Biochemist: The target is Mlr7069 from Mesorhizobium: MHWLLKGGAVEPSVAVLKYRPGASVPRHRHVGLETIVVLEGTQSDENGDYPAGSVILNPVGTEHSVWTKDGCVVLIQWDLPVIILGETK

The starting binder is a nanobody: QVQLQQSGGGLVQAGGSLRLSCAASGRISSTNFFGWFRQAPGKEREFVGGIGLARGRTTYADSVRGRFTISRDDAKATVYLQMNSLKPEDTAVYYCATVRIDSPFAIYEGDFIWGQGTQVTVSS

A model of the two together, with the target as the first chain:
Amino acid sequence: MHWLLKGGAVEPSVAVLKYRPGASVPRHRHVGLETIVVLEGTQSDENGDYPAGSVILNPVGTEHSVWTKDGCVVLIQWDLPVIILGETK
Amino acid sequence: QVQLQQSGGGLVQAGGSLRLSCAASGRISSTNFFGWFRQAPGKEREFVGGIGLARGRTTYADSVRGRFTISRDDAKATVYLQMNSLKPEDTAVYYCATVRIDSPFAIYEGDFIWGQGTQVTVSS
């Protein structure tokens, strides 16, 4: 993971993330806008597969799970952390 | 321990307005996020909008953007949800909830502290 801007409660985050083949993120809710640019490989969610060159916007209030069969590299900007559903830290 | 006391709500005709209040007691950090959620009968709870205390930044679900406004009064440790142009589909129990943001990645649903809920009913 490479931080370009590390946010949290104060400001948005921007990072480049590398997901290994078979990686996933459990179901979560967006409470801030999330923008994803797929740089390499393919990222998937319940709505489809997004190959390199895809730009994905996840508006406030939307939910999904995310996975990648063969791995991917993504640039992500998000305004606020996601809410992981059904879990306690 | 933080506790949230909700007030406001009630019955209003379509097109009307209501303001909900969420008063916090106990320690609240500038890293706290306050969210408003709602749950209609037979439906899953959905996120309405929220406010981060550090910068006062607000966020809204598309279904309420432009109609609902979230604000705060730091002296009273209170967060408000101003609901304008109400529609019958806004009928729900409204909850406020708070959590401390201590990670840039994620917060966990089970870590929220929840208010008791306030019924809002919008008649046509």

How does it sit?

Structural biologist: I number each chain sequentially, without an antibody scheme. The binder's CDR3 runs along target residues Val82 to Glu87, pairing backbone to backbone. CDR1 and CDR2 cover the target's Ala9 to Glu11, Val31, Asp79 and Leu80, while framework Phe47 rests on target Arg29, Val31 and Val60. All structures here are computed, and binding effects are predicted from them rather than measured.

Biochemist: The first trial puts arginine in place of binder Thr59 and threonine in place of Gly110. Thr59 touches target Val31 and Leu80 and hydrogen-bonds to Val31's backbone; Gly110 pairs with target Glu87's backbone. Is binding impaired?

Structural biologist: Yes, it is predicted to be. Arg59 gains a salt bridge to target Asp79, but both hydrogen bonds disappear, which may outweigh it. The start remains our reference, the best design so far, on which each trial builds.

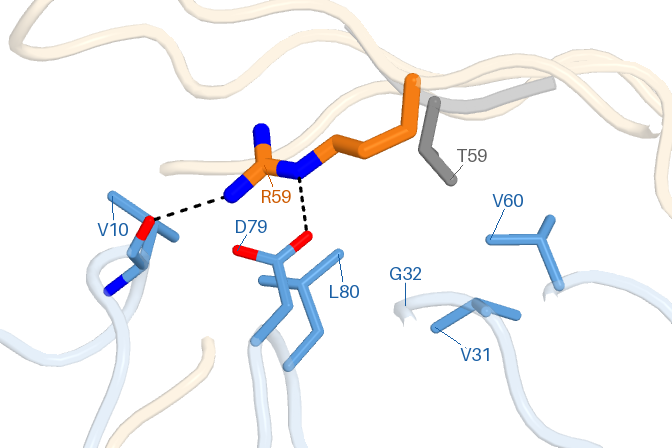
Arginine in place of Thr59 near target Val31, Asp79 and Leu80, with the old side chain gray, the new orange and target residues blue. Dashes in these pictures mark polar contacts in a single prediction; only those that persist from model to model count as bonds in the text.

Biochemist: Binder Glu109 touches target Leu85 and hydrogen-bonds to the backbones of Ile84 and Gly86. Would you expect isoleucine in its place to loosen the hold?

Structural biologist: Yes, the modelled hold loosens. Isoleucine adds contact with target Ile83 but loses the Gly86 bond, suggesting that a polar tip is worth more here than extra packing.

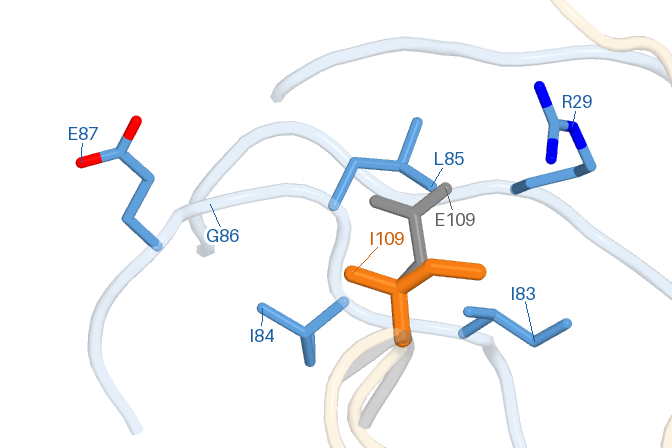
Isoleucine in place of Glu109, near target Ile83, Leu85 and Gly86.

Biochemist: Binder Ser103 only grazes target Pro81. Which way does affinity move with tyrosine in its place?

Structural biologist: Downward, in the prediction. The ring finds no new partner, and binder Phe105 loses its backbone bond to target Val82, so the bulk may disturb the loop.

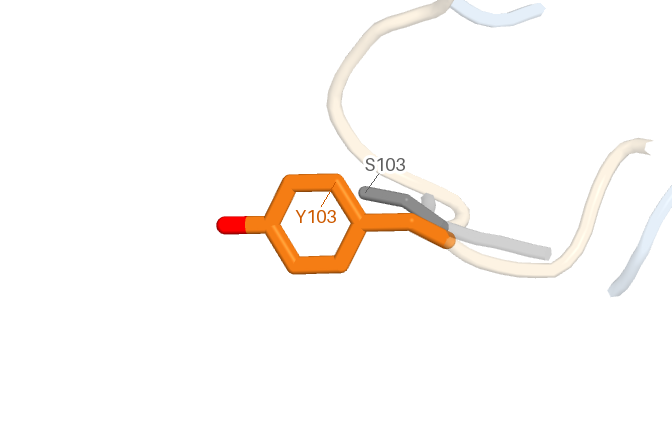
Tyrosine in place of Ser103, with no target residue close enough to draw.

Biochemist: Now take aspartate in place of Thr59, which bonds to target Val31, and arginine in place of Tyr108, which lies against target Ile84, Glu87, Thr88 and Lys89. Does binding go down?

Structural biologist: Yes, predicted binding falls steeply, and no reliable pose emerges. Charges beside nonpolar target residues could be costly, but I cannot separate the swaps.

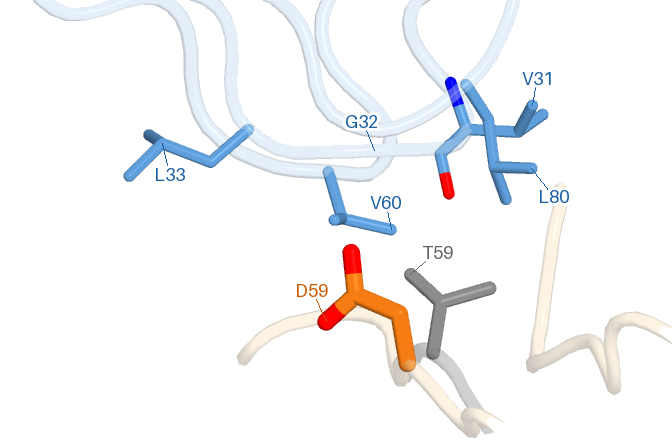
Aspartate in place of Thr59, overlaid on the earlier pose near target Val31 and Leu80.

Biochemist: Does a variant lose affinity with isoleucine in place of both Thr31, which touches target Ala9, and Tyr108, which spans target Ile84 and Glu87 to Lys89?

Structural biologist: Yes, much of the computed affinity is lost. The binder cannot be placed with confidence, so contacts offer no explanation, though losing the broad aromatic ring is a plausible cause.

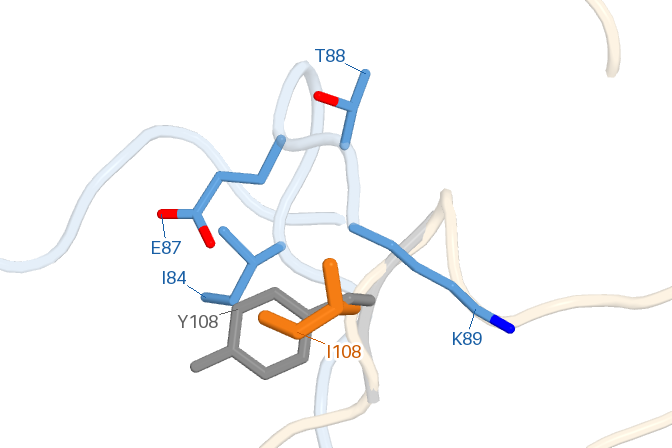
Isoleucine in place of Tyr108, near target Ile84, Glu87, Thr88 and Lys89.

Biochemist: Binder Arg57 forms a salt bridge with target Asp79, and Phe112 leans on target Ile83. Is binding worse or better with leucine in place of Arg57 and valine in place of Phe112?

Structural biologist: Far worse, by prediction, with no trustworthy pose. Leucine cannot supply arginine's polar contact, which may matter, but the smaller valine could contribute too.

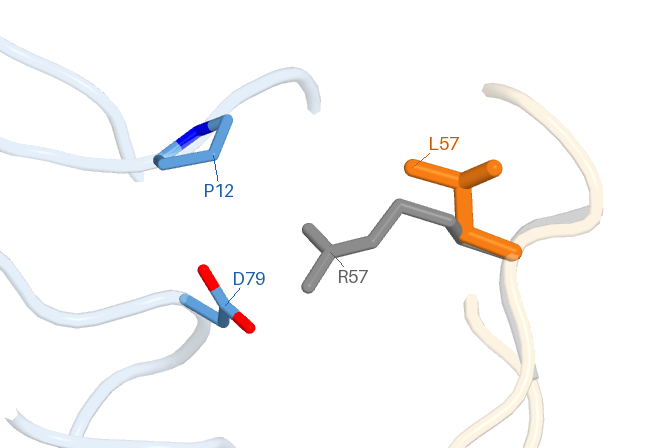
Leucine in place of Arg57, overlaid on the earlier pose near target Pro12 and Asp79.

Biochemist: Is binding impaired by leucine in place of Glu109, the hydrogen-bond partner of target Gly86?

Structural biologist: Yes, severely in the model, and the pose is uncertain. Like isoleucine, leucine has no side-chain oxygen to accept a hydrogen bond. Why it fares so much worse is unexplained.

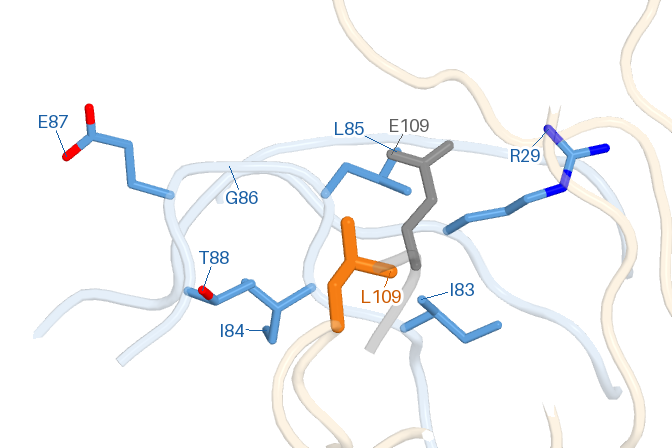
Leucine in place of Glu109, near target Arg29, Leu85 and Gly86.

Biochemist: Binder Thr31 meets target Ala9, while Ala54 skims target Ala9 and Val10. Would valine in place of Thr31 and leucine in place of Ala54 loosen the hold?

Structural biologist: Yes, it is expected to loosen. Val31 of the binder has no lasting contact, and Leu54 only brushes target Val10 and Glu11. The added hydrophobic surface apparently finds little to bury itself against.

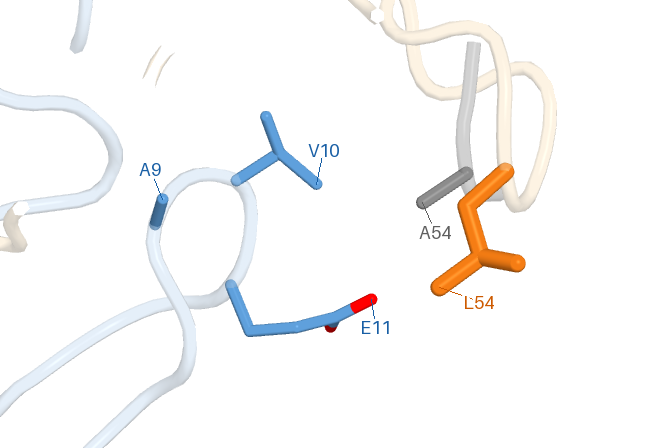
Leucine in place of Ala54, near target Ala9, Val10 and Glu11.

Biochemist: Where does affinity move with leucine in place of Thr59, beside target Val31 and Leu80, and lysine in place of Ala106, against target Ile84?

Structural biologist: Predicted affinity moves downward. Lys106 still meets target Ile84, and Leu59 keeps target Leu80 but loses both packing and bonding to Val31. That loss is the likelier cause.

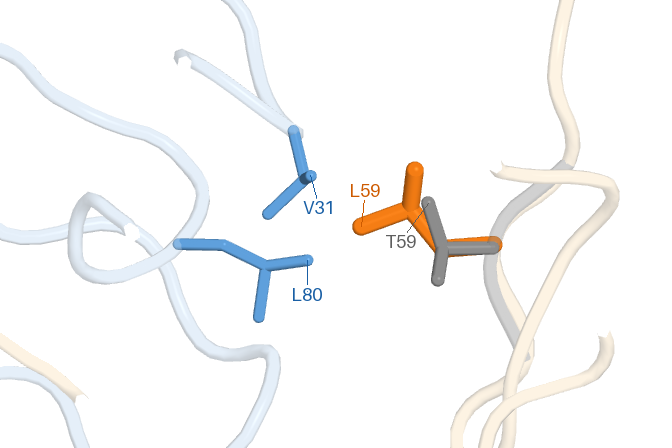
Leucine in place of Thr59 near target Val31 and Leu80, with the old binder overlaid on the new pose.

Biochemist: Suppose we have tryptophan in place of both Thr31, on target Ala9, and Tyr108, on target Ile84 and Glu87 to Lys89. Does binding drop?

Structural biologist: Yes, modelled binding drops. Yet Trp108 keeps tyrosine's partners, Trp31 adds target Gly8, and binder Glu109 gains a salt bridge to target Arg29. The contacts don't explain this result.

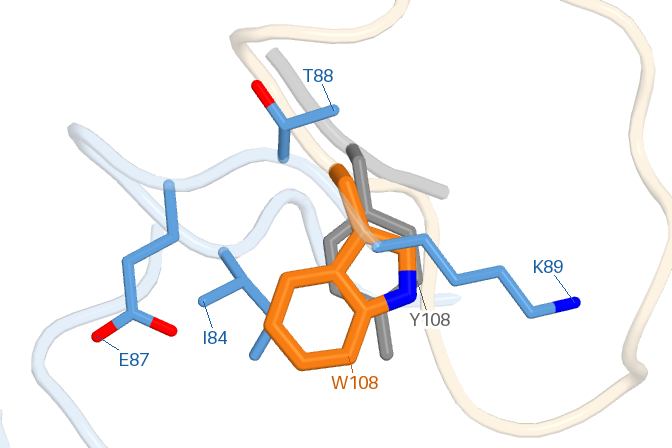
Tryptophan in place of Tyr108, near target Ile84, Glu87, Thr88 and Lys89.

Biochemist: Binder Arg55 lies on target Val10 and Glu11, and Phe112 on target Ile83. Is affinity lost with glutamate in place of Arg55 and leucine in place of Phe112?

Structural biologist: No, the variant gains predicted affinity and becomes the reference. Glu55 keeps only target Val10, and Leu112 has no stable partner. However, binder Phe37 now reaches target Arg29, and binder Ile107 reaches target Pro81. The interface may settle better overall, though neither swap can take the credit alone.

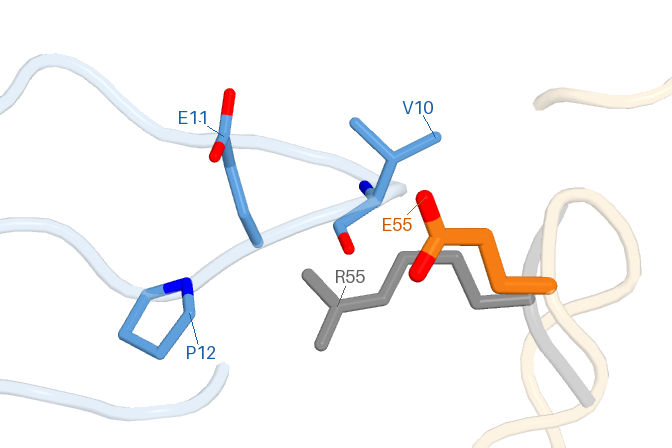
Glutamate in place of Arg55, near target Val10, Glu11 and Pro12.

Biochemist: In this reference, Thr59 still bonds to target Val31, and Asp102 forms a salt bridge with target Lys89. Is binding worse or better with arginine in place of Thr59 and tyrosine in place of Asp102?

Structural biologist: Much worse, as computed, with no dependable pose. Giving up both polar contacts together may be responsible.

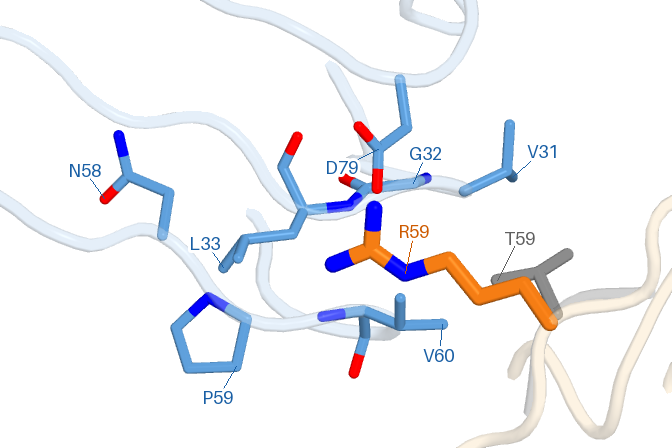
Arginine in place of Thr59, overlaid on the earlier pose near target Val31, Val60 and Asp79.

Biochemist: Binder Phe33 covers target Val31 and Leu80. Does leucine in its place impair binding?

Structural biologist: Yes, predicted binding is impaired. Leucine reaches only Leu80, and binder Phe37 and Phe47 both lose target Arg29. The ring seems to span this nonpolar patch and help seat the framework.

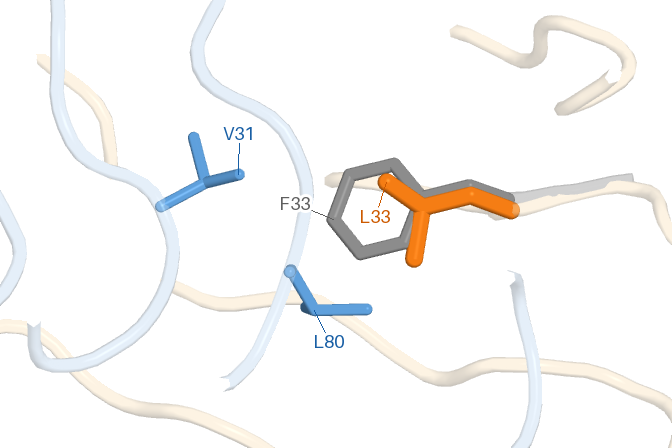
Leucine in place of Phe33, near target Val31 and Leu80.

Biochemist: Would you expect a looser hold with isoleucine in place of Thr59, on target Val31 and Leu80, and glutamate in place of Ser103, which hardly reaches target Pro81?

Structural biologist: Yes, far looser in the model. Ile59 retains only Leu80, and Glu103 just brushes target Lys6. The binder's aromatic residues also lose contacts with target Val31 and Arg29, and its Glu55 nears the like-charged target Glu11. Isoleucine branches like threonine but lacks the hydroxyl, which may help position this face.

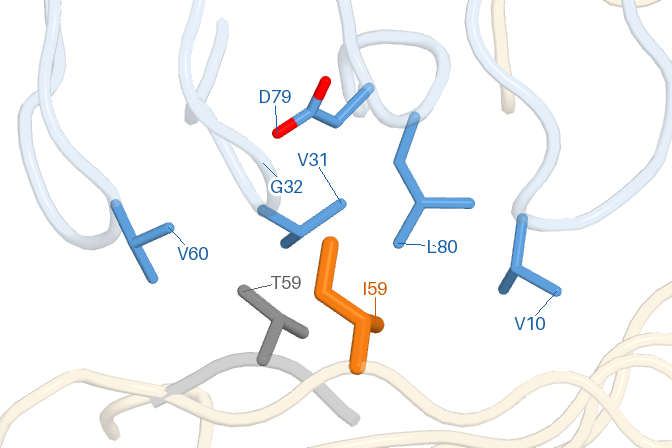
Isoleucine in place of Thr59, near target Val31, Val60 and Leu80.

Biochemist: Binder Ile101 contacts target Gly8, Ala9 and Pro81. Pro104 sits on target Trp3 and Lys6, with a backbone bond to Trp78. Which direction does affinity take with serine in place of Ile101 and leucine in place of Pro104?

Structural biologist: Downward, by prediction. Serine holds none of isoleucine's contacts, while leucine keeps Trp3 and Trp78 but loses Lys6. Reduced packing probably accounts for it.

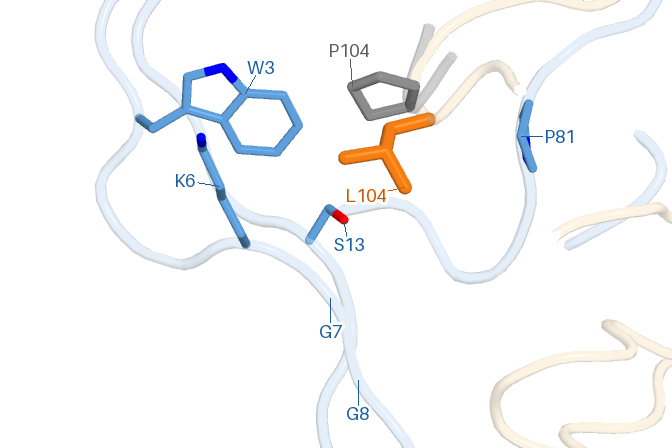
Leucine in place of Pro104, near target Trp3, Lys6 and Pro81.

Biochemist: Binder Gly52 makes no consistent contact with the target. With valine in its place, does binding go down?

Structural biologist: No, predicted binding goes up, and the swap joins the reference. Valine nestles against target Ala9 and Leu80, and binder Arg57 gains a hydrogen bond to Ala9's backbone. The side chain probably fills a nonpolar gap that glycine leaves empty.

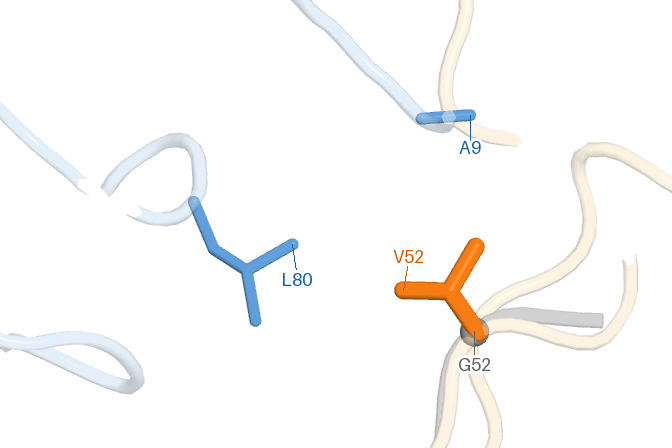
Valine in place of Gly52, near target Ala9 and Leu80.

Biochemist: Binder Phe105 touches target Met1 and Trp3 and pairs with Val82's backbone; Ala106 touches target Ile84. Does a variant with glycine in place of Phe105 and proline in place of Ala106 lose affinity?

Structural biologist: No, it gains computed affinity, and both swaps enter the reference. Pro106 keeps Ile84, but Gly105 only skims target Trp3 and Pro81. The bonds to target Val82 from this position, Trp78 from Pro104 and Lys89 from Asp102 all disappear, so contacts don't explain the gain. Flexible glycine beside rigid proline might suit the loop's bound shape.

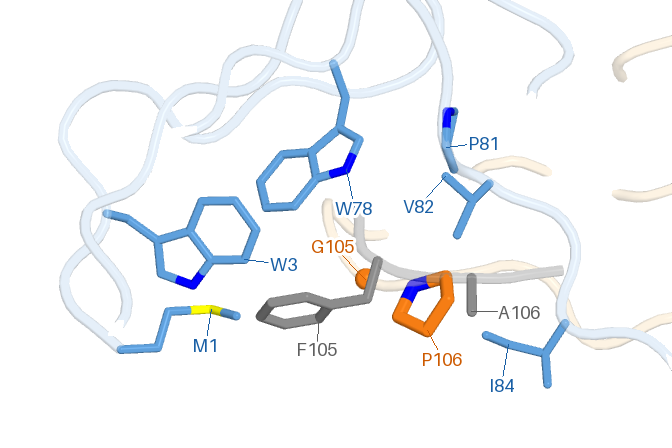
Glycine in place of Phe105 and proline in place of Ala106, near target Trp3, Val82 and Ile84.

Biochemist: Binder Asp102 now lacks a regular partner, and Pro106 rests on target Ile84. Is binding worse or better with threonine in place of Asp102 and tyrosine in place of Pro106?

Structural biologist: Far worse, in the prediction. Thr102 stays unengaged, Tyr106 still meets Ile84, and binder Gly105 even gains a backbone bond to target Val82. The contacts give no reason; losing proline's constraint on the loop is one possibility.

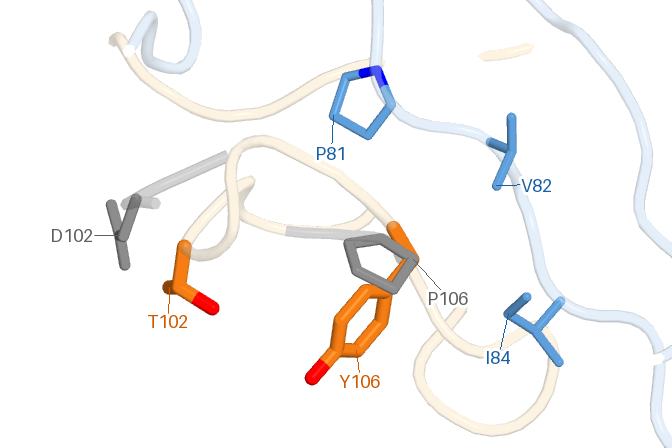
Tyrosine in place of Pro106 and threonine in place of Asp102, with target Pro81, Val82 and Ile84.

Biochemist: Which design comes out best overall?

Structural biologist: The one carrying Val52, Glu55, Gly105, Pro106 and Leu112. It is predicted to bind far better than the start, with a confidently modelled interface: QVQLQQSGGGLVQAGGSLRLSCAASGRISSTNFFGWFRQAPGKEREFVGGIVLAEGRTTYADSVRGRFTISRDDAKATVYLQMNSLKPEDTAVYYCATVRIDSPGPIYEGDLIWGQGTQVTVSS

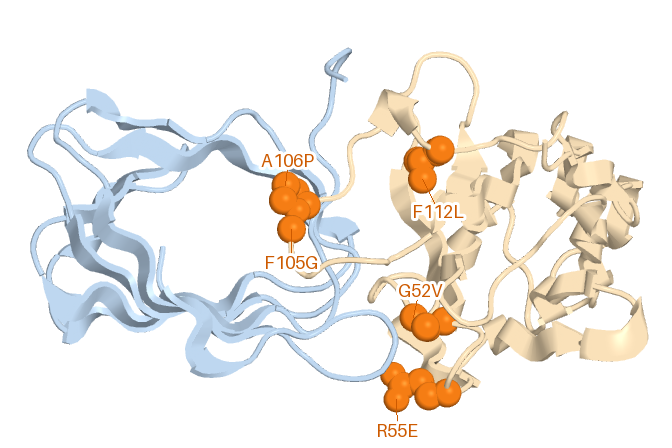
The whole final complex, with the target pale blue, the binder pale orange and side chains that differ from the start as orange spheres.

Biochemist: So what does this target want from a binder?

Structural biologist: The predictions favor backbone pairing of binder Ile107 and Glu109 along target Val82 to Ile84. They favor keeping tyrosine at 108, and glutamate at 109, where it reaches target Gly86 and Arg29. Glycine and proline at 105 and 106 are favored as a pair, as are glutamate at 55 and leucine at 112.

Around target Ala9, Val31 and Leu80, they favor an aromatic ring at binder position 33 and a compact nonpolar side chain at 52. Threonine's hydroxyl at 59, arginine at 57 and the packing of Ile101 and Pro104 also look worth keeping, though that evidence comes from paired swaps. They argue against aliphatic side chains at 109, larger ones at 103, replacing Thr31 or Thr59, and assuming that more contacts mean a better design.